# Mutating a nanobody against VS_2635

The target is the UPF0149 protein VS_2635 from Vibrio atlanticus. Its site comprises two helical stretches and the loop between them, mixing acidic, hydrophobic and histidine side chains.

Target sequence: MSETTLPDYLTVATELQSASLAVNPAEMHGLLTGMLSGGLNLADKSWQPLIFDYTNEGMGWPDRALTLAEATLKVTTSEITGSGMELSMLLPDEDASASLFDLADGVSDWINHFISGLGLVGAQLNKASDGTKEALADLEEMAKLGIDEDDDMEEQAQLLEHVIEHVKACALTIHAEFGARPSEDAAPTIH

Starting nanobody: EVQLVESGGGLVQPGGSLTLSCAASGFTISRFYLAWYRQAPGKKRELVAGVSRSGSTDYMDSVKGRFTISRDNAKNSVYLQMNSLRAEDTAVYYCAAENWSGILRRYWGQGTLVTVSS

Modelled complex:
């Protein structure tokens, strides 16, 4: 049940902060998801040097933070390559202590790092289909969202829920074009 | 001043088609995500179809392949082509304009009734 769930946001945040890494959990997950959607190789650890370069000037991550990043990547890989075509986003929990502002910032952070992740793996965005270019354009616009404390907070919260679902749809569209498929090496070995 | 006005609803037999129209006045739709929502009696209002500023579309699962949303920025209008209508499509349909870039806001139309009945 919880085996297919992303790590807890606050747990990841604590470990990233303790490691003095300049990313929050939404940024980390956006980056990893962007790399997956852009064609990250599923069979090896080539993702690690990329995040080391992007987040830590080429230096490795401490073991606890790296373990959480790997767990996050495994869950997202399972979701995005599975038959259900699902995607969870690692975001501040509004039901807990996070505000709507924190959630909105998390969505924007996730999107911006998703786009960065596509670039890190060298996705050929200039050759993307019209549908993928539309998804990218939508992501760029949604990354600019904001919350006004003087407007209807409940309405803004409902709209943010709709944005989150569209972000997931855009990411899945991009993954469908550029994402790596699970290796056929997973099939039983004969002999 | 700011208005969204739906039209084109009515009574139709199962398997039939309708085109809903939504005309905006008092603002231009070009910067908005445009959507059709529906609400059946005793149920929550649900998103049926949406079209982004760039033209990207999304549909609820039960209407995929049957409904088509489109926008015409020059006419300041959004449309919903509904084909292969079923009894469960009976609802009041609402047009909405949503700003997703910058401060999140939504404007509603007053609704148009679609009844699918033998």
């Amino acid at each position: 049940m919880s085996e297919t769930t992303l790590p807890d946001y606050l747990t990841v945040a604590t470990e990233l902060q303790s490691a003095s890494l300049a990313v929050n959990p939404a940024e980390m997950h956006g980056l990893l998801t962007g790399m997956l959607s852009g064609g990250l190789n599923l069979a090896d650890k080539s993702w690690q040097p990329l995040i080391f370069d992007y987040t830590n000037e080429g230096m490795g991550w401490p073991d606890r933070a790296l373990t959480l990043a790997e767990a996050t990547l495994k869950v997202t890989t399972s979701e995005i390559t599975g038959s259900g075509m699902e995607l969870s986003m690692l975001l501040p929990d509004e039901d807990a202590s996070a505000s709507l502002f924190d959630l909105a910032d998390g969505v924007s952070d996730w999107i911006n790092h998703f786009i960065s992740g596509l670039g890190l793996v060298g996705a050929q965005l200039n050759k993307a289909s019209d549908g993928t270019k539309e998804a990218l354009a939508d992501l760029e616009e949604m990354a600019k969202l904001g919350i006004d404390e003087d407007d209807d907070m409940e309405e803004q919260a409902q709209l943010l829920e709709h944005v989150i679902e569209h972000v997931k749809a855009c990411a899945l569209t991009i993954h469908a074009e550029f994402g790596a498929r699970p290796s056929e090496d997973a099939a039983p070995t004969i002999h | 001043e700011v208005q969204l006005v739906e039209s084109g609803g009515g009574l139709v037999q199962p398997g039939g088609s309708l085109t809903l129209s939504c005309a905006a006045s008092g603002f231009t739709i070009s910067r908005f995500y445009l959507a059709w929502y529906r609400q059946a009696p005793g149920k929550k209002r649900e998103l049926v179809a949406g079209v982004s500023r760039s033209g990207s579309t999304d549909y609820m699962d039960s209407v995929k392949g049957r409904f088509t949303i489109s926008r015409d920025n020059a006419k300041n209008s959004v449309y919903l082509q509904m084909n292969s209508l079923r009894a469960e499509d009976t609802a009041v349909y609402y047009c909405a304009a949503e700003n997703w870039s910058g401060i999140l806001r939504r404007y509603w139309g007053q609704g148009t009734l679609v009844t699918v009945s033998s």

All structures and outcomes here are computed, and none is measured in a lab. Each round mutates the template, the best design so far. Numbering is sequential along each chain, so residues up to 118 named here are the nanobody's, and those from 134 onward are the target's.

## Round 1: W100F, S101G, I103N

What happens when three CDR3 side chains change together?

Result: The mutations are predicted to weaken binding. F100 keeps tryptophan's packing against target M142, H162 and V163 but misses H166. G101 gives up serine's hydrogen bonds to E141, and N103 trades contact with G146 and I147 for a hydrogen bond to D148. No single loss can be blamed.

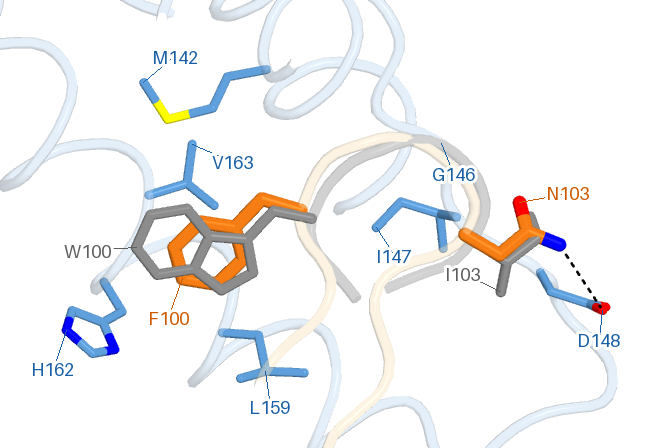
W100F and I103N near target M142, D148 and H162, with old side chains gray, new ones orange and target residues blue. Here and below, any dashes link polar atoms that lie close in one sampled model; the discussion ignores those that don't recur across predictions.

## Round 2: W100L, S101G, R105K

How does leucine fare at 100, alongside glycine and lysine?

Result: This design is less likely to bind, by the model. L100 reaches only M142, suggesting that it fills the space between the helices less well than a ring. G101 loses the E141 hydrogen bonds, while K105 preserves the salt bridge to D151.

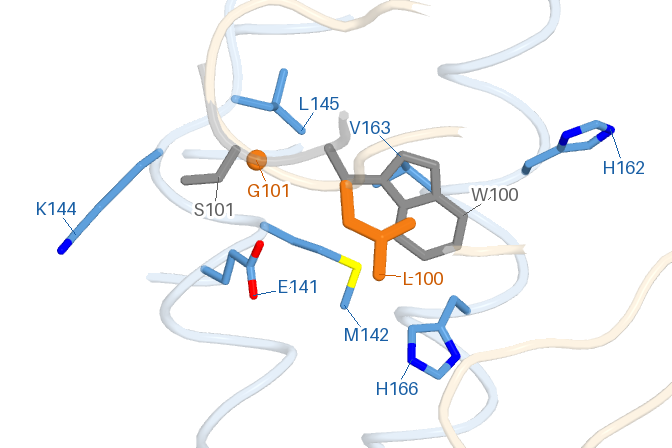
W100L and S101G beside target E141, M142 and H162.

## Round 3: W100S, R105F

What if position 100 turns polar and 105 aromatic?

Result: The pair is expected to hurt badly. It removes the ring lying against M142 and the charge paired with D151. The model cannot place the nanobody reliably, so the new contacts are unknown.

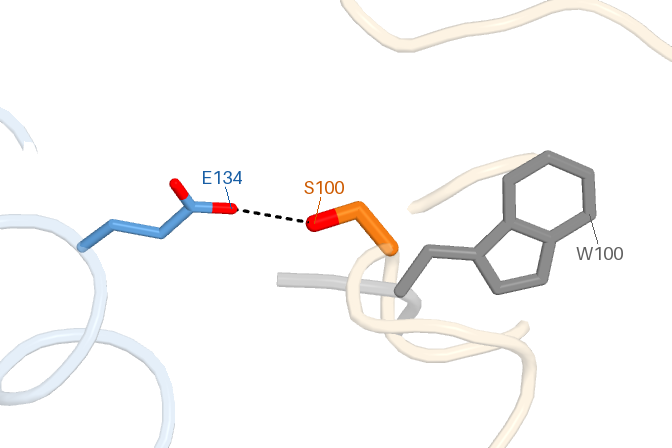
W100S near target E134, with the old binder laid onto the new pose.

## Round 4: E98V, S101H, R105N

What comes of removing two CDR3 charges and enlarging residue 101?

Result: Predicted binding is far weaker. In the template, E98 rests against L159, S101 bonds to E141 and R105 pairs with D151. No dependable arrangement emerges to show which loss matters.

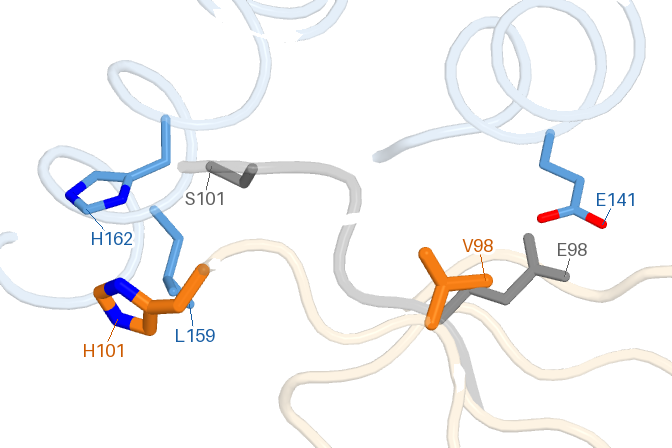
S101H and E98V near target E141, L159 and H162, with the old binder overlaid on the new pose.

## Round 5: E98T, W100D, G102Y

How do threonine, aspartate and tyrosine affect CDR3?

Result: By the model, binding becomes much less likely, and the pose is uncertain. Aspartate plausibly suits the hydrophobic M142 and V163 poorly, though replacing E98 beside L159, or G102, whose backbone bonds to K144 and G146, could also contribute.

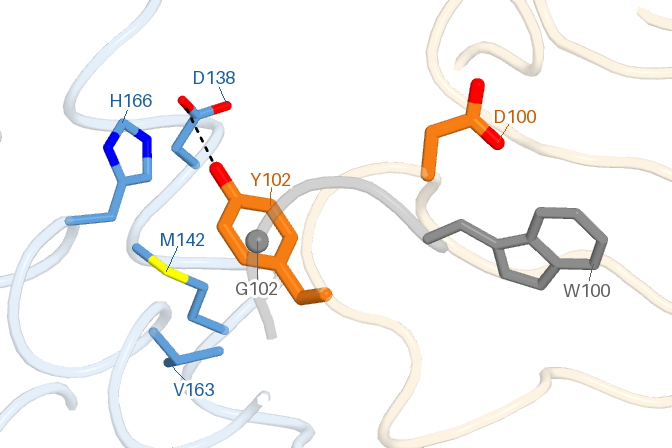
G102Y and W100D near target D138, M142 and V163, with the old binder superposed on the new pose.

## Round 6: G102N, I103H

What do polar side chains do along the target's loop?

Result: Predicted binding is about the same, and the template stays. N102 retains glycine's backbone hydrogen bonds to K144 and G146. H103 exchanges packing on G146 and I147 for a D148 hydrogen bond, while R105 loses its bridge to D151.

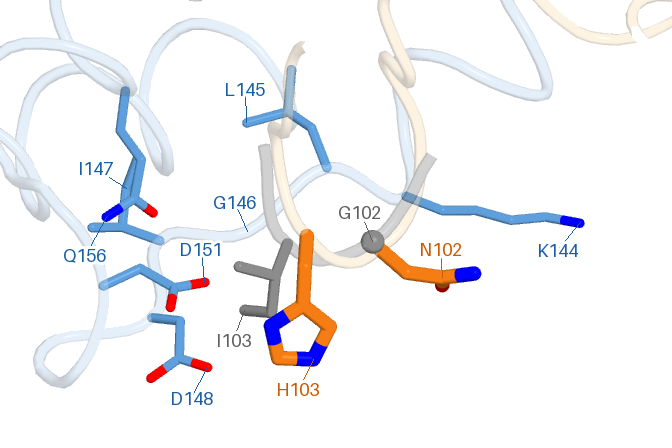
I103H and G102N along target K144, G146 and D148.

## Round 7: R53P, N99R, I103R, R105K

What if CDR2 loses a positive charge and CDR3 gains some?

Result: Little change is expected, and nothing is carried forward. R103 gains a salt bridge to D148, perhaps offsetting those that P53 and K105 lose to E141 and D151. Residue 99 has no lasting target contact either way.

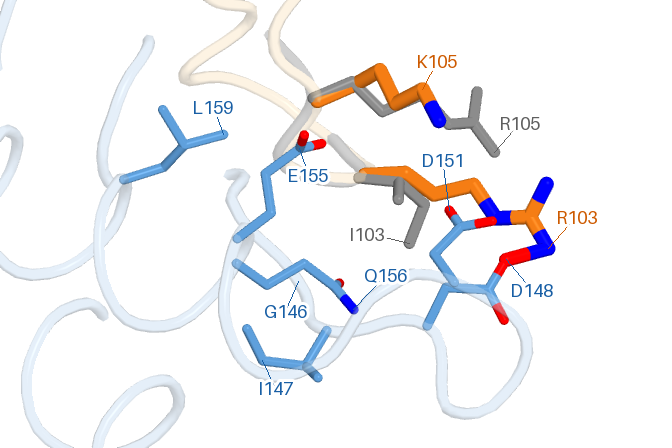
I103R and R105K near target D148, D151 and E155.

## Round 8: L104M, R105A

How does the design respond to methionine at 104 and alanine at 105?

Result: These mutations are predicted to weaken binding greatly, leaving no trustworthy pose. The template's L104 nestles among L145, I147, L159 and L160 and bonds to the G146 backbone. Flexible methionine may fit less well, but alanine also removes the charge facing D151.

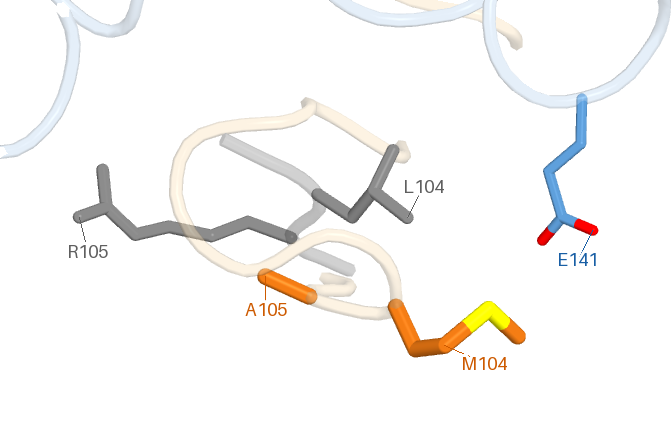
L104M and R105A with target E141, the old binder laid onto the new pose.

## Round 9: S52H, S54N, W100D

What follows from enlarging two CDR2 serines, with aspartate at 100?

Result: The nanobody is far less likely to bind, by the model. The serines' hydrogen bonds to D138 and the E134 backbone disappear, and the pose shifts, putting H52 against E165 and H166. D100 holds no steady contact, consistent with a charge being unsuited to tryptophan's niche.

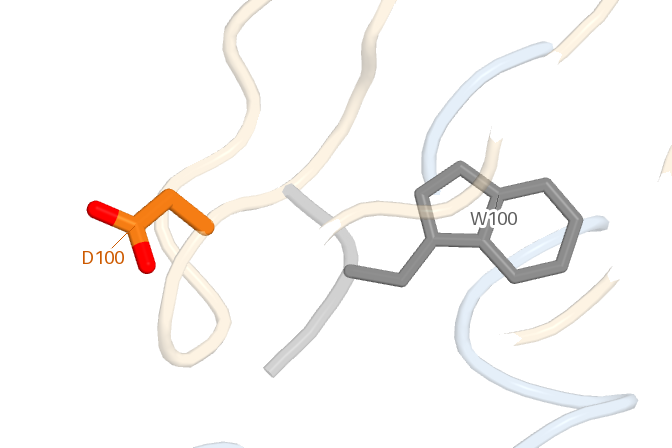
W100D with the old binder overlaid on the new pose and no target residue close enough to draw.

## Round 10: R53P, D58E, I103N, R105K

What is the effect of two mutations each in CDR2 and CDR3?

Result: The set is predicted to strengthen binding and becomes the template. E58 hydrogen-bonds to H162, probably because it reaches further than aspartate, and nanobody Y33 and L47 also settle against that histidine. P53 forfeits the E141 salt bridge, N103 packs only against D148, and K105 still pairs with D151. The gains around H162 may outweigh the losses, but no mutation is isolated.

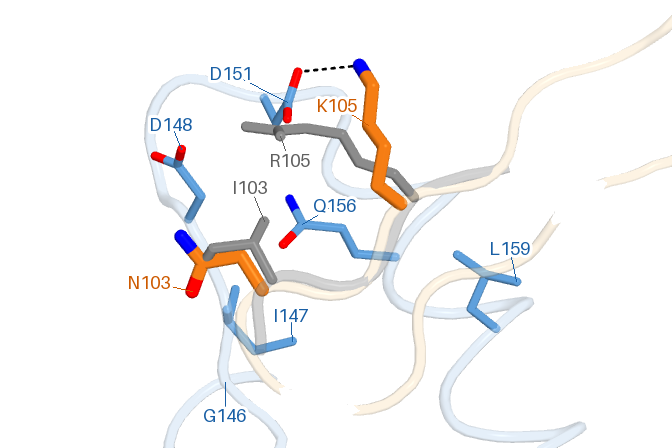
I103N and R105K beside target G146, D148 and D151.

## Round 11: S101R, G102Y

What happens when two small CDR3 residues become large?

Result: This is expected to hurt slightly. R101 only grazes E141, where serine makes a hydrogen bond, and Y102 loses the backbone bonds to K144 and G146. The pose shifts, possibly to accommodate the bulk, and S52 lets go of D138.

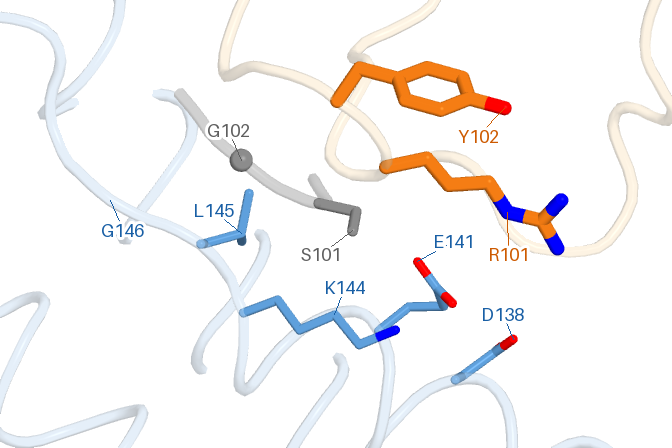
S101R and G102Y near target E141, K144 and G146.

## Round 12: S56M, W100F

How does methionine in CDR2 combine with phenylalanine in CDR3?

Result: By the model, this design is more likely to bind, and both mutations are kept. M56 replaces serine's hydrogen bond to D138 with packing against E134, A135, H166 and C170, spanning both helices. F100 holds M142, H162 and V163 but not H166. Methionine's long nonpolar chain seems the likelier source of the gain, though it is not tested alone.

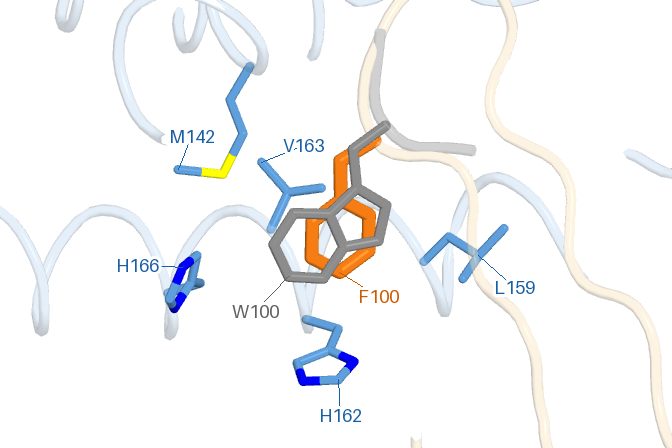
W100F among target M142, H162, V163 and H166.

## Round 13: S30D, S101G

What do aspartate in CDR1 and glycine in CDR3 change?

Result: Expected binding holds level, so the template stands. Residue 30 makes no steady contact before or after. G101 drops the E141 hydrogen bonds while F100 gains H166, suggesting that those bonds are dispensable here.

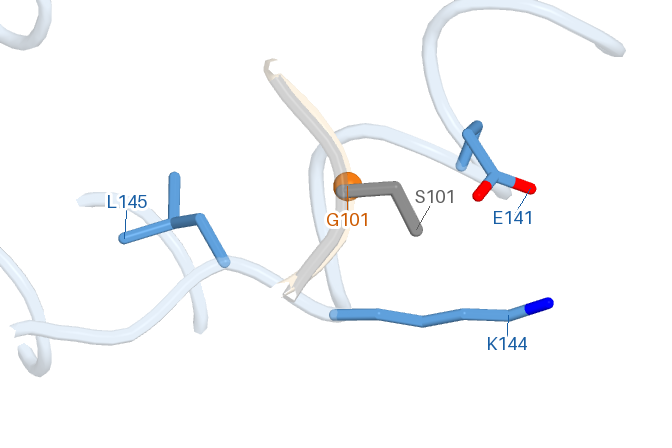
S101G beside target E141, K144 and L145.

## Round 14: M56I, F100W

How does isoleucine at 56 fare with tryptophan back at 100?

Result: The model finds binding about as likely, and neither mutation is kept. I56 covers E134, A135 and H166 but misses C170, while the larger W100 adds H166. The changes may each be minor, or may cancel.

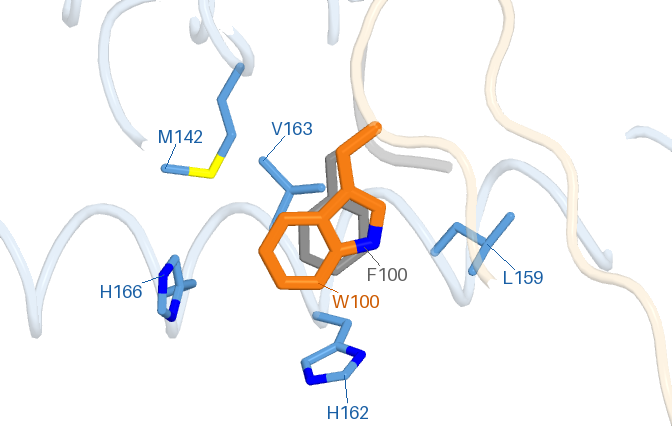
F100W against target M142, H162, V163 and H166.

## Round 15: F32Y, S101G, N103P, K105R

What do a CDR1 tyrosine and three CDR3 mutations bring?

Result: They are expected neither to help nor to hurt, leaving the template unchanged. G101 loses the E141 bonds and P103 merely brushes D148, where asparagine packs, but R105 bridges to D148 as well as D151. Residue 32 stays out of steady contact.

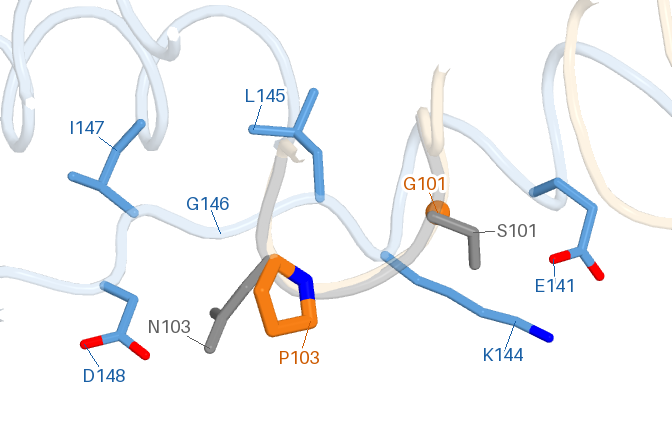
S101G and N103P near target E141, G146 and D148.

## Round 16: M56L, F100W

What about leucine at 56, again with tryptophan?

Result: Predicted binding hardly moves, and the template is retained. Like isoleucine, L56 keeps methionine's contacts except C170, and W100 reaches H166. This patch appears to accept several aliphatic shapes.

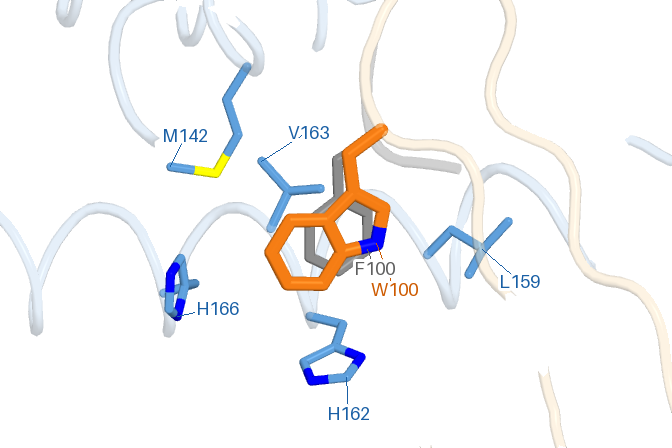
F100W near target M142, L159, H162 and H166.

## Round 17: R31D, N99L, S101G

What does a CDR1 charge reversal do, with leucine and glycine in CDR3?

Result: The trio is expected to help slightly and is carried forward. D31 loses arginine's faint touch on E141, residue 99 still lacks steady contact, and G101 sheds the E141 hydrogen bonds as F100 gains H166. These contacts do not clearly explain the improvement.

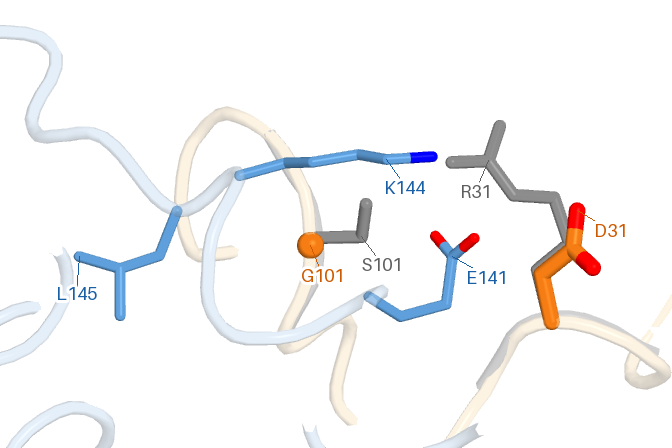
S101G and R31D with target E141, K144 and L145.

## What the target wants from a binder

The best design comes from round 17 and carries R31D, R53P, S56M, D58E, N99L, W100F, S101G, I103N and R105K. By the model, it is far more likely to bind than the starting nanobody, and its interface is predicted with confidence.

Final sequence: EVQLVESGGGLVQPGGSLTLSCAASGFTISDFYLAWYRQAPGKKRELVAGVSPSGMTEYMDSVKGRFTISRDNAKNSVYLQMNSLRAEDTAVYYCAAELFGGNLKRYWGQGTLVTVSS

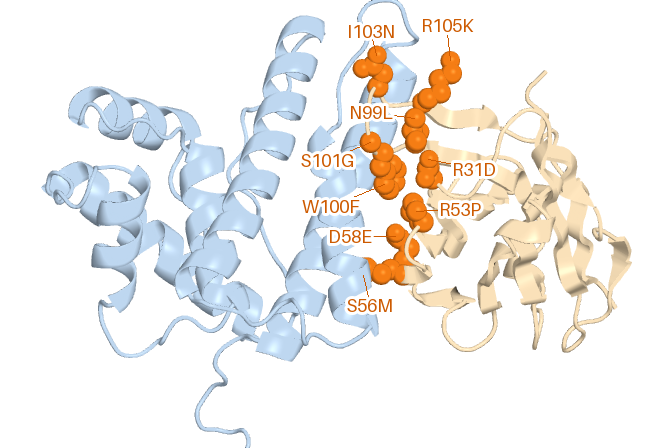
The final complex, with the target pale blue, the binder pale orange and side chains that differ from the start as orange spheres.

The predictions favor a hydrophobic core: phenylalanine or tryptophan at 100 against target M142, H162, V163 and H166, leucine at 104 against L159 and L160, and methionine, isoleucine or leucine at 56 near A135 and H166.

Around that core, they favor serines at 52 and 54 bonding to D138, and nanobody Y33, L47, E58 and E98 gathered about target H162. The backbone at 102 and 104 pairs with the target's loop, while positive side chains at 105 and 106 meet D151 and E155. Position 103 accepts varied residues, and 101 can be serine or glycine.

The predictions disfavor designs with a nonaromatic residue at 100, bulk at 101, tyrosine at 102 or an uncharged residue at 105, although each of these appears only alongside other mutations.